Interviewer: The target is a putative plasmid stability protein from Acaryochloris: MIILDTNVVSELMKSAPSSQVLNWMRDQDQRDLAVTVITLAEIYCGLGRLPEGRRRANLHRRFETFIDTGFQDRLLSFEPQAAVAYGKLCNTRLQQGLHADAFDMMIVAISQVYCCAMTKGRS

The starting nanobody, numbered sequentially along its chain, is: QVQLQESGGGLVQAGGSLRLSCAASGSKISSSYMTWYRQAPGKQREWVATMKTSGSTNYASSVEGRFTLSRDNAKNTVYLQMNSLKPEDTAVYYCNLFRFILEYWGQGTQVTVSS

Computed backbone of the complex, before any changes:
């Protein structure tokens, strides 16, 4: 199972997504793809920054369609098991002297619970 | 190969009714969002109505209460019942199927509402 990151999802929402992203997506089994609720939150935040109008409404509709028709039972939540994994990941990163964005670590933690690969190659 | 075939367009007097059909092949309508758009001459294509995979429906404010979207999963066909037609409803009506990253369009059917 491969978790799509926010950048890939954002690219797919465009009216003319890059051919590289589209070709990669067409080569995948849809049942092998997942999206996290963290990515949903980031996309909804981005949509809310757009002015009200037909463009925002259309992008919102495209995003809702993409999620509902592509990820019905592969929309991954941040559950207690992911919170435990997050704690371990956070402490490991601190011991290595690394800063990591909290949302990125939440997505990695979810991927560890579900034993998923990520599009950016995060573990 | 996904194909969409619209039918049921024609000439009708104001106040009349038409029922548009969109028969799909190569993909199940029950797994897709099925949408009708329309485009009048010299105007931008506008959204009319959408049916989600659940069967729930949403309508543009200009047609709400007059148009009803339904489907027959066994025939893999979506229907747009258009009642109380107005000259402003005159347009080419397009069926759209959107599933995941895949979007498909029909060729359109002309609806002409005379006063």
């Amino acid at each position: 199972m491969i978790i799509l990151d926010t950048n890939v999802v954002s690219e797919l929402m465009k009216s003319a997504p890059s051919s590289q992203v589209l070709n990669w997506m067409r080569d995948q089994d849809q049942r092998d793809l997942a999206v996290t609720v963290i990515t949903l939150a980031e996309i909804y935040c981005g949509l809310g920054r757009l002015p009200e109008g037909r463009r925002r409404a259309n992008l919102h509709r495209r995003f809702e369609t993409f999620i509902d028709t592509g990820f019905q039972d592969r929309l991954l939540s941040f559950e207690p098991q992911a919170a435990v994994a997050y704690g371990k990941l956070c402490n490991t990163r601190l011991q290595q002297g690394l800063h990591a964005d909290a949302f990125d670590m939440m997505i990695v933690a979810i991927s560890q619970v579900y034993c998923c690969a990520m599009t950016k190659g995060r573990s | 190969q996904v194909q969409l075939q619209e039918s049921g367009g024609g000439l009708v007097q104001a106040g009349g009714s038409l029922r548009l059909s969109c028969a799909a092949s190569g993909s199940k309508i029950s797994s897709s969002y099925m949408t009708w758009y329309r485009q009048a001459p010299g105007k931008q294509r506008e959204w009319v109505a959408t049916m989600k995979t659940s069967g729930s429906t949403n309508y543009a404010s200009s047609v709400e209460g007059r148009f009803t979207l339904s489907r027959d999963n066994a025939k893999n066909t979506v229907y747009l019942q258009m009642n109380s037609l107005k000259p402003e409803d005159t347009a080419v009506y397009y069926c759209n199927l959107f599933r995941f990253i895949l979007e498909y369009w029909g060729q359109g059917t002309q609806v002409t509402v005379s006063s």

Designer: Every structure and outcome here is predicted, and none is measured.

Interviewer: What does Phe100Met do in the binder's CDR3 loop?

Designer: The starting design has no reliable pose, so Phe100 has no known partners. Predicted affinity is lower. The pose stays uncertain, leaving no contacts to explain why.

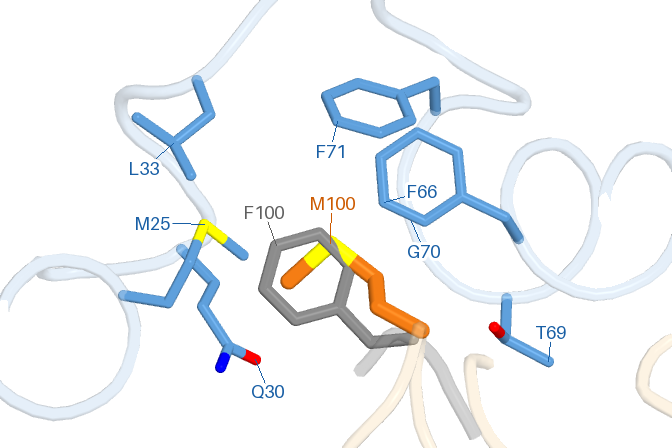
Phe100Met near target Gln30, Phe66 and Phe71, with the old side chain gray, the new one orange and target residues blue. Throughout, dashed lines are the polar contacts of just the one model drawn; the text goes by what most predictions agree on, which may be fewer bonds.

Interviewer: And Ser32Asp, in CDR1?

Designer: Ser32's partners are equally unknown. The modelled interface deteriorates, again without a trustworthy pose to interpret.

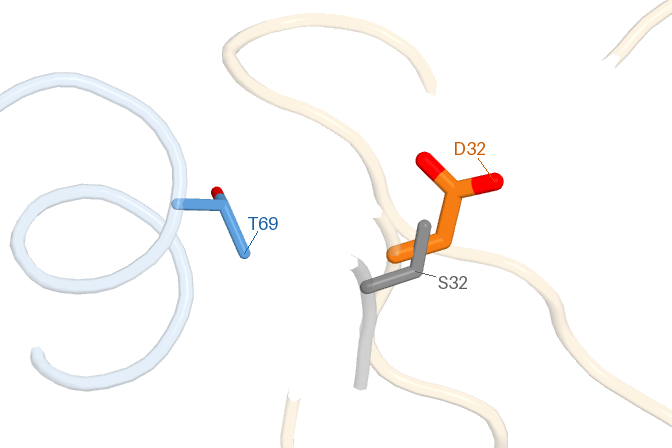
Ser32Asp with target Thr69.

Interviewer: What about Leu102Tyr, in CDR3?

Designer: Leu102 has no dependable contacts either. Predicted affinity is much higher, and this becomes the working design. A pose emerges, with Tyr102 grazing target Arg26. Tyrosine's ring and hydroxyl may suit a partly exposed edge, though so light a contact hardly explains the gain.

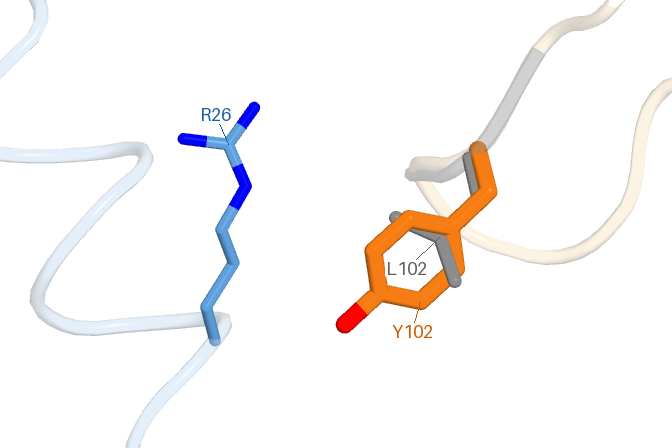
Leu102Tyr with target Arg26.

Interviewer: The next step is Ser31Arg/Asn58Asp/Phe98Glu.

Designer: Ser31 brushes target Thr69, Asn58 in CDR2 has no stable partner, and Phe98 rests against target Arg62 and Thr65. The modelled interface deteriorates. Glu98 forms a salt bridge with target Arg61, but binder Trp47 leaves that arginine and binder Phe100 leaves target Gly70. Lost packing may outweigh the new charge pair.

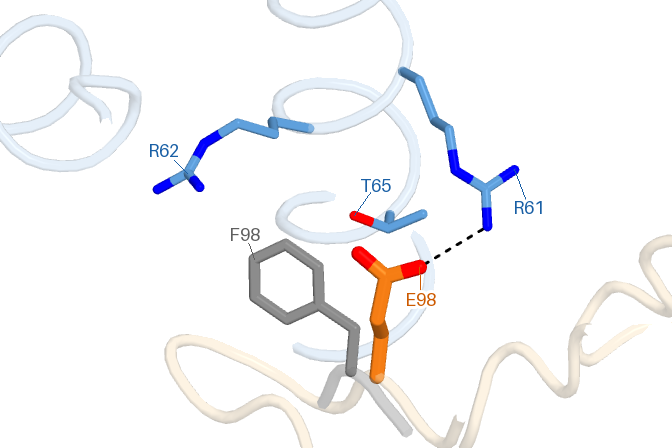
Phe98Glu with target Arg61, Arg62 and Thr65.

Interviewer: And Phe98Glu alone?

Designer: Replacing that ring on target Arg62 and Thr65 gives lower predicted affinity. Glu98 again pairs with target Arg61, while binder Trp47 loses its packing there and binder Glu103 loses its salt bridge to target Arg62. In these surroundings, the trade seems unfavorable.

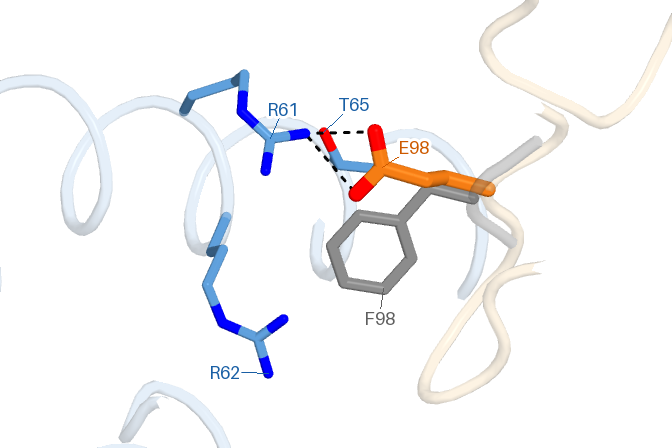
Phe98Glu beside target Arg61, Arg62 and Thr65.

Interviewer: How does Ser31Glu/Tyr102Trp/Glu103Lys fare?

Designer: Ser31 and Tyr102 lightly touch target Thr69 and Arg26 respectively, and Glu103 pairs with target Arg62. The modelled interface deteriorates. Trp102 packs against target Leu22 and Arg26, but Lys103 finds no partner. Putting a positive charge near arginine plausibly hurts, though that mutation isn't isolated.

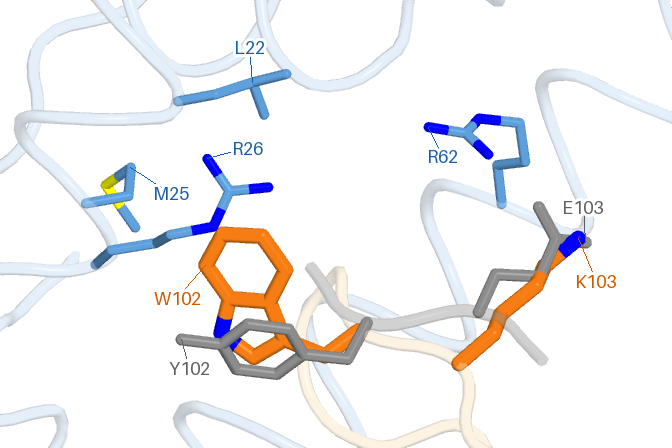
Tyr102Trp/Glu103Lys with target Leu22, Arg26 and Arg62.

Interviewer: Then Ser32Arg/Phe98Ser/Tyr102Arg?

Designer: Ser32 skims target Thr69, Phe98 lies on target Arg62 and Thr65, and Tyr102 grazes target Arg26. Predicted affinity is far lower. No reliable pose survives, perhaps because aromatic packing disappears while positive charge is added against an arginine-rich surface.

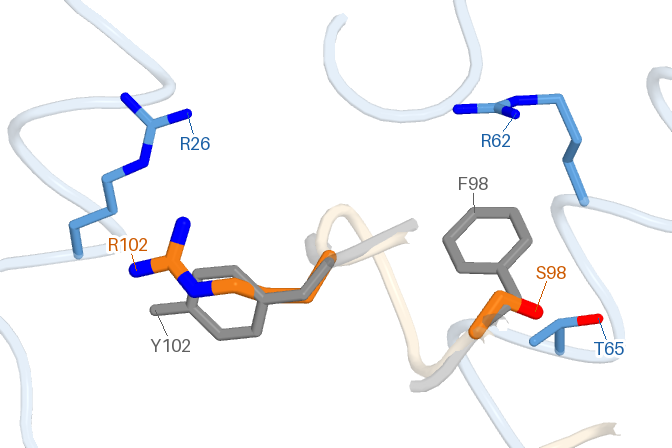
Phe98Ser/Tyr102Arg laid onto the earlier pose, with target Arg26, Arg62 and Thr65.

Interviewer: What does Ser31Arg do by itself?

Designer: Ser31 just reaches target Thr69. With arginine, predicted affinity is lower. The contact stays marginal, so it offers no explanation.

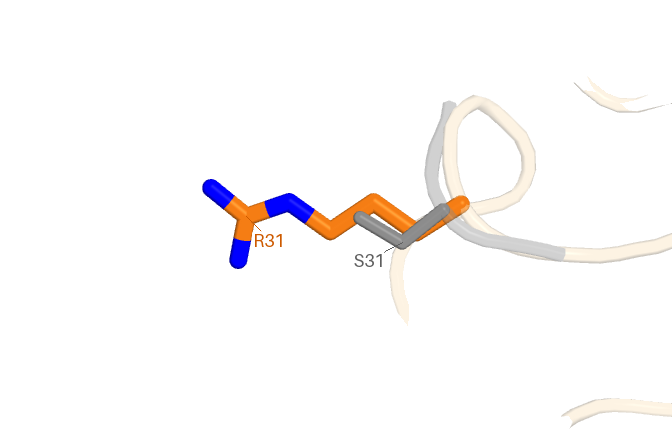
Ser31Arg, with no target residue close enough to draw.

Interviewer: Suppose it's Ser31Arg/Arg99Lys.

Designer: Both original residues brush target Thr69, and Arg99, in CDR3, also brushes target Gln30. The modelled interface deteriorates. Lys99 keeps only the faint Thr69 contact, and apparently doesn't offset Arg31.

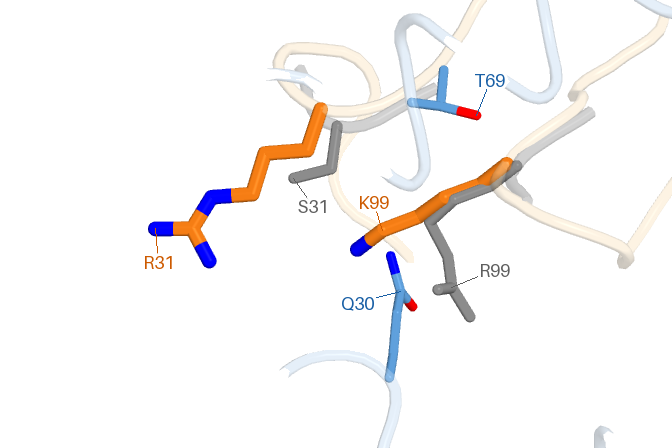
Ser31Arg/Arg99Lys with target Gln30 and Thr69.

Interviewer: And Ser31Arg/Arg99Lys/Phe100Met?

Designer: Beyond those light contacts, Phe100 nestles among target Met25, Gln30, Phe66, Gly70 and Phe71, its backbone hydrogen-bonded to target Thr69. Predicted affinity is about the same, so the working design stays. Met100 keeps all those contacts except Met25, Lys99 hydrogen-bonds to the backbone of target Thr69, and Arg31 pairs with target Asp73. Only methionine distinguishes this from the previous step, so its flexibility may let the loop settle.

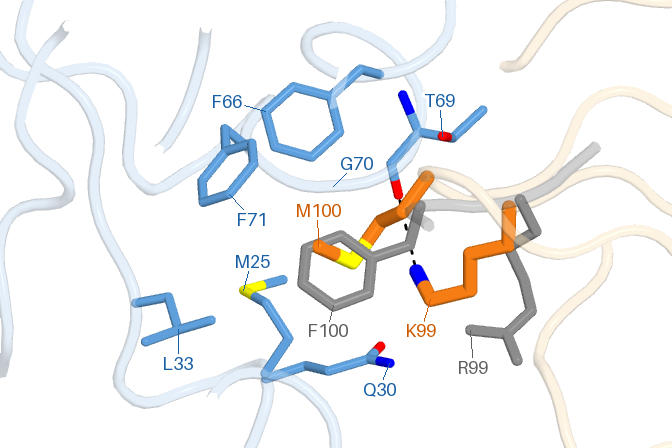
Arg99Lys/Phe100Met with target Gln30, Phe66, Thr69 and Phe71.

Interviewer: What happens with Lys52Arg/Arg99Gly?

Designer: Lys52, in CDR2, grazes target Asp68, while Arg99 grazes target Gln30 and Thr69. The modelled interface deteriorates sharply. Only the faint Gln30 contact goes, which explains little. Glycine might loosen CDR3, but either mutation could be responsible.

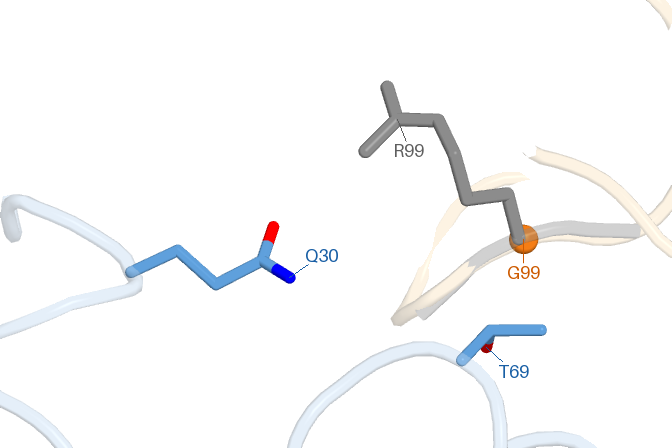
Arg99Gly with target Gln30 and Thr69.

Interviewer: How about Arg99Lys/Phe100Tyr/Glu103Leu?

Designer: Arg99 sits lightly by target Gln30 and Thr69, Phe100 fills the patch around target Phe66, and Glu103 pairs with target Arg62. Predicted affinity comes out lower. Leu103 cannot form that salt bridge, and Tyr100 loses target Gly70, perhaps because its hydroxyl fits this largely nonpolar patch poorly.

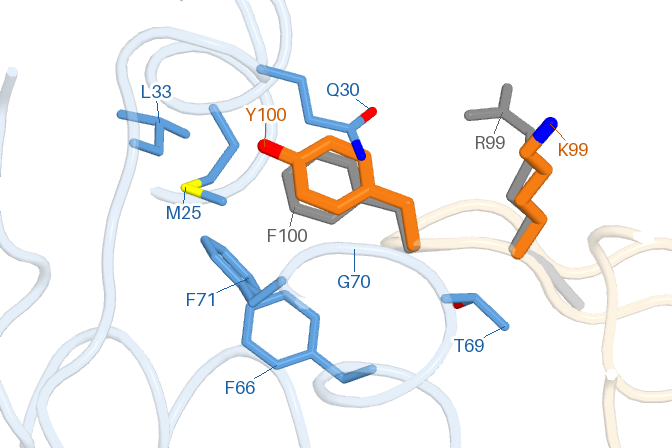
Arg99Lys/Phe100Tyr with target Gln30, Phe66, Thr69 and Gly70.

Interviewer: And Phe98Glu/Arg99Lys?

Designer: Phe98 leans on target Arg62 and Thr65, and Arg99 skims target Gln30 and Thr69. The modelled interface deteriorates. Glu98 pairs with target Arg61 and Lys99 packs against target Thr69, but binder Trp47 and Glu103 lose their arginine contacts. Lysine seems insufficient to compensate.

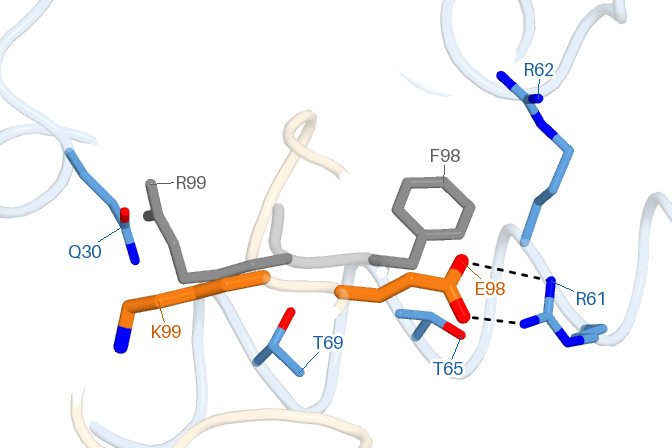
Phe98Glu/Arg99Lys with target Arg61, Arg62, Thr65 and Thr69.

Interviewer: What of Phe98Glu/Arg99Lys/Phe100Met?

Designer: This replaces the same two residues, plus the ring lying against target Phe66 and Phe71. Predicted affinity is higher, and all three mutations enter the working design. Glu98 bridges to target Arg61, Lys99 hydrogen-bonds to the backbone of target Thr69, and binder Glu103 keeps its salt bridge. Methionine is the sole difference from the previous step, yet it didn't help the starting design, so its benefit probably depends on its neighbors.

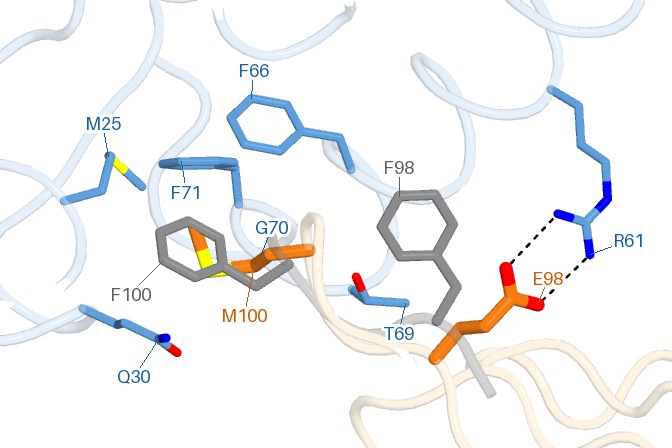
Phe98Glu/Phe100Met with target Arg61, Phe66, Thr69 and Phe71.

Interviewer: From there, Ser31Ala/Lys99Arg/Tyr102Phe?

Designer: Ser31 brushes target Thr69, Lys99 bonds to that residue's backbone, and Tyr102 skims target Met25, Arg26 and Gln30. Predicted affinity is much lower. Arg99 bonds to target Gln30 instead, and Phe102 packs against target Met25 and Arg26. Losing the backbone bond or the tyrosine hydroxyl could matter, but this step can't separate the causes.

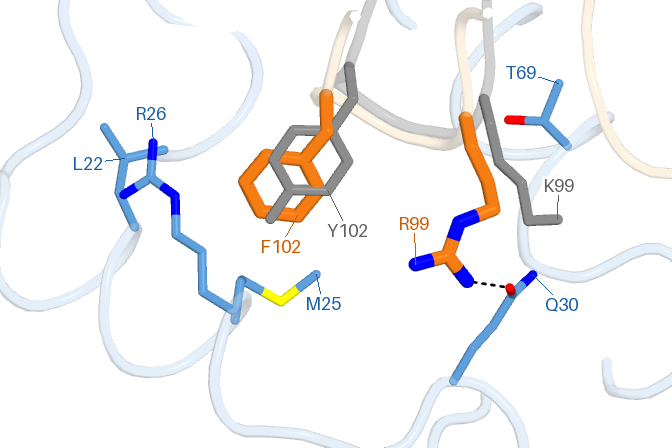
Lys99Arg/Tyr102Phe with target Met25, Arg26, Gln30 and Thr69.

Interviewer: What does Lys28Asp/Thr50Gln do?

Designer: Neither Lys28 in CDR1 nor Thr50 in CDR2 touches the target consistently. The modelled interface improves, and both mutations are carried forward. Gln50 just reaches target Arg61, while Asp28 has no partner. The contacts explain little, though reduced positive charge may suit the target's arginines.

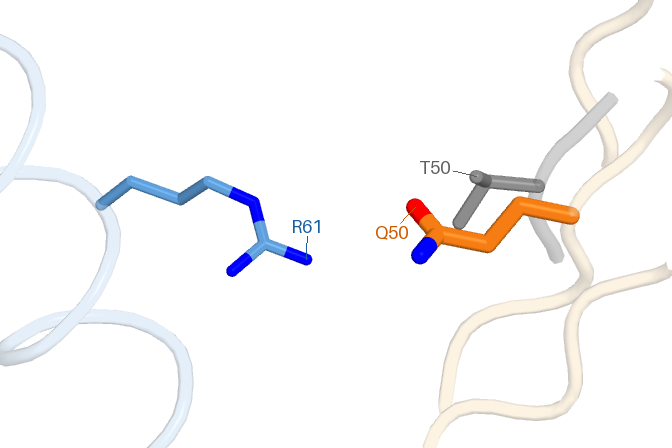
Thr50Gln with target Arg61.

Interviewer: And Met100Phe?

Designer: Met100 packs against target Gln30, Phe66, Gly70 and Phe71, with a backbone bond to target Thr69. Predicted affinity is far lower. The ring adds target Met25 and Leu33, and binder Lys52 pairs with target Glu64, but Lys99 loses its bond to the Thr69 backbone. That bond appears only alongside Met100, suggesting the rigid ring shifts the loop.

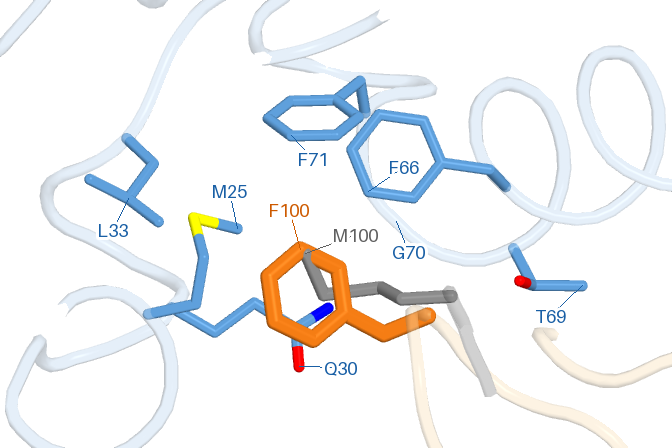
Met100Phe with target Met25, Leu33, Phe66, Thr69 and Phe71.

Interviewer: Which design is best overall?

Designer: The one carrying Lys28Asp/Thr50Gln/Phe98Glu/Arg99Lys/Phe100Met/Leu102Tyr, with a confident pose and much higher predicted affinity than the start: QVQLQESGGGLVQAGGSLRLSCAASGSDISSSYMTWYRQAPGKQREWVAQMKTSGSTNYASSVEGRFTLSRDNAKNTVYLQMNSLKPEDTAVYYCNLEKMIYEYWGQGTQVTVSS

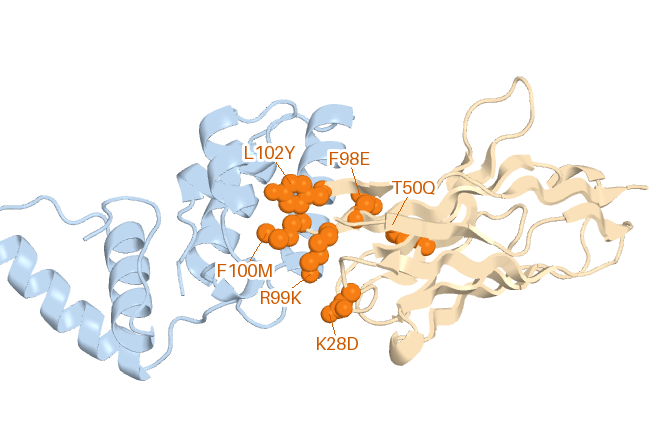
The final complex, with the target pale blue, the binder pale orange and mutated side chains as orange spheres.

Interviewer: So what does this target want from a binder?

Designer: The predictions favor a CDR3 lying along the target helix that spans Arg61 to Gly70. Binder position 98 supplies an acid for target Arg61, 99 a lysine for the backbone of target Thr69, and 100 a flexible nonpolar chain for target Phe66 and Phe71. These are favored as a set, since glutamate or methionine introduced alone lowers predicted affinity.

Around them, binder Ile101 provides nonpolar packing on target Leu12 and Phe66. Binder Tyr33 and Thr53 cover target Asp68 and Thr69, with the tyrosine hydrogen-bonding to Asp68. The predictions also favor tyrosine at binder position 102 and, less certainly, an acid at 103 and the Asp28/Gln50 pair.

They disfavor a ring at 100 once Glu98 and Lys99 are present, arginine alone at 31, and probably glycine at 99 or extra positive charge facing the target's arginines. Added contacts are a poor guide when they cost the loop its backbone hydrogen bond.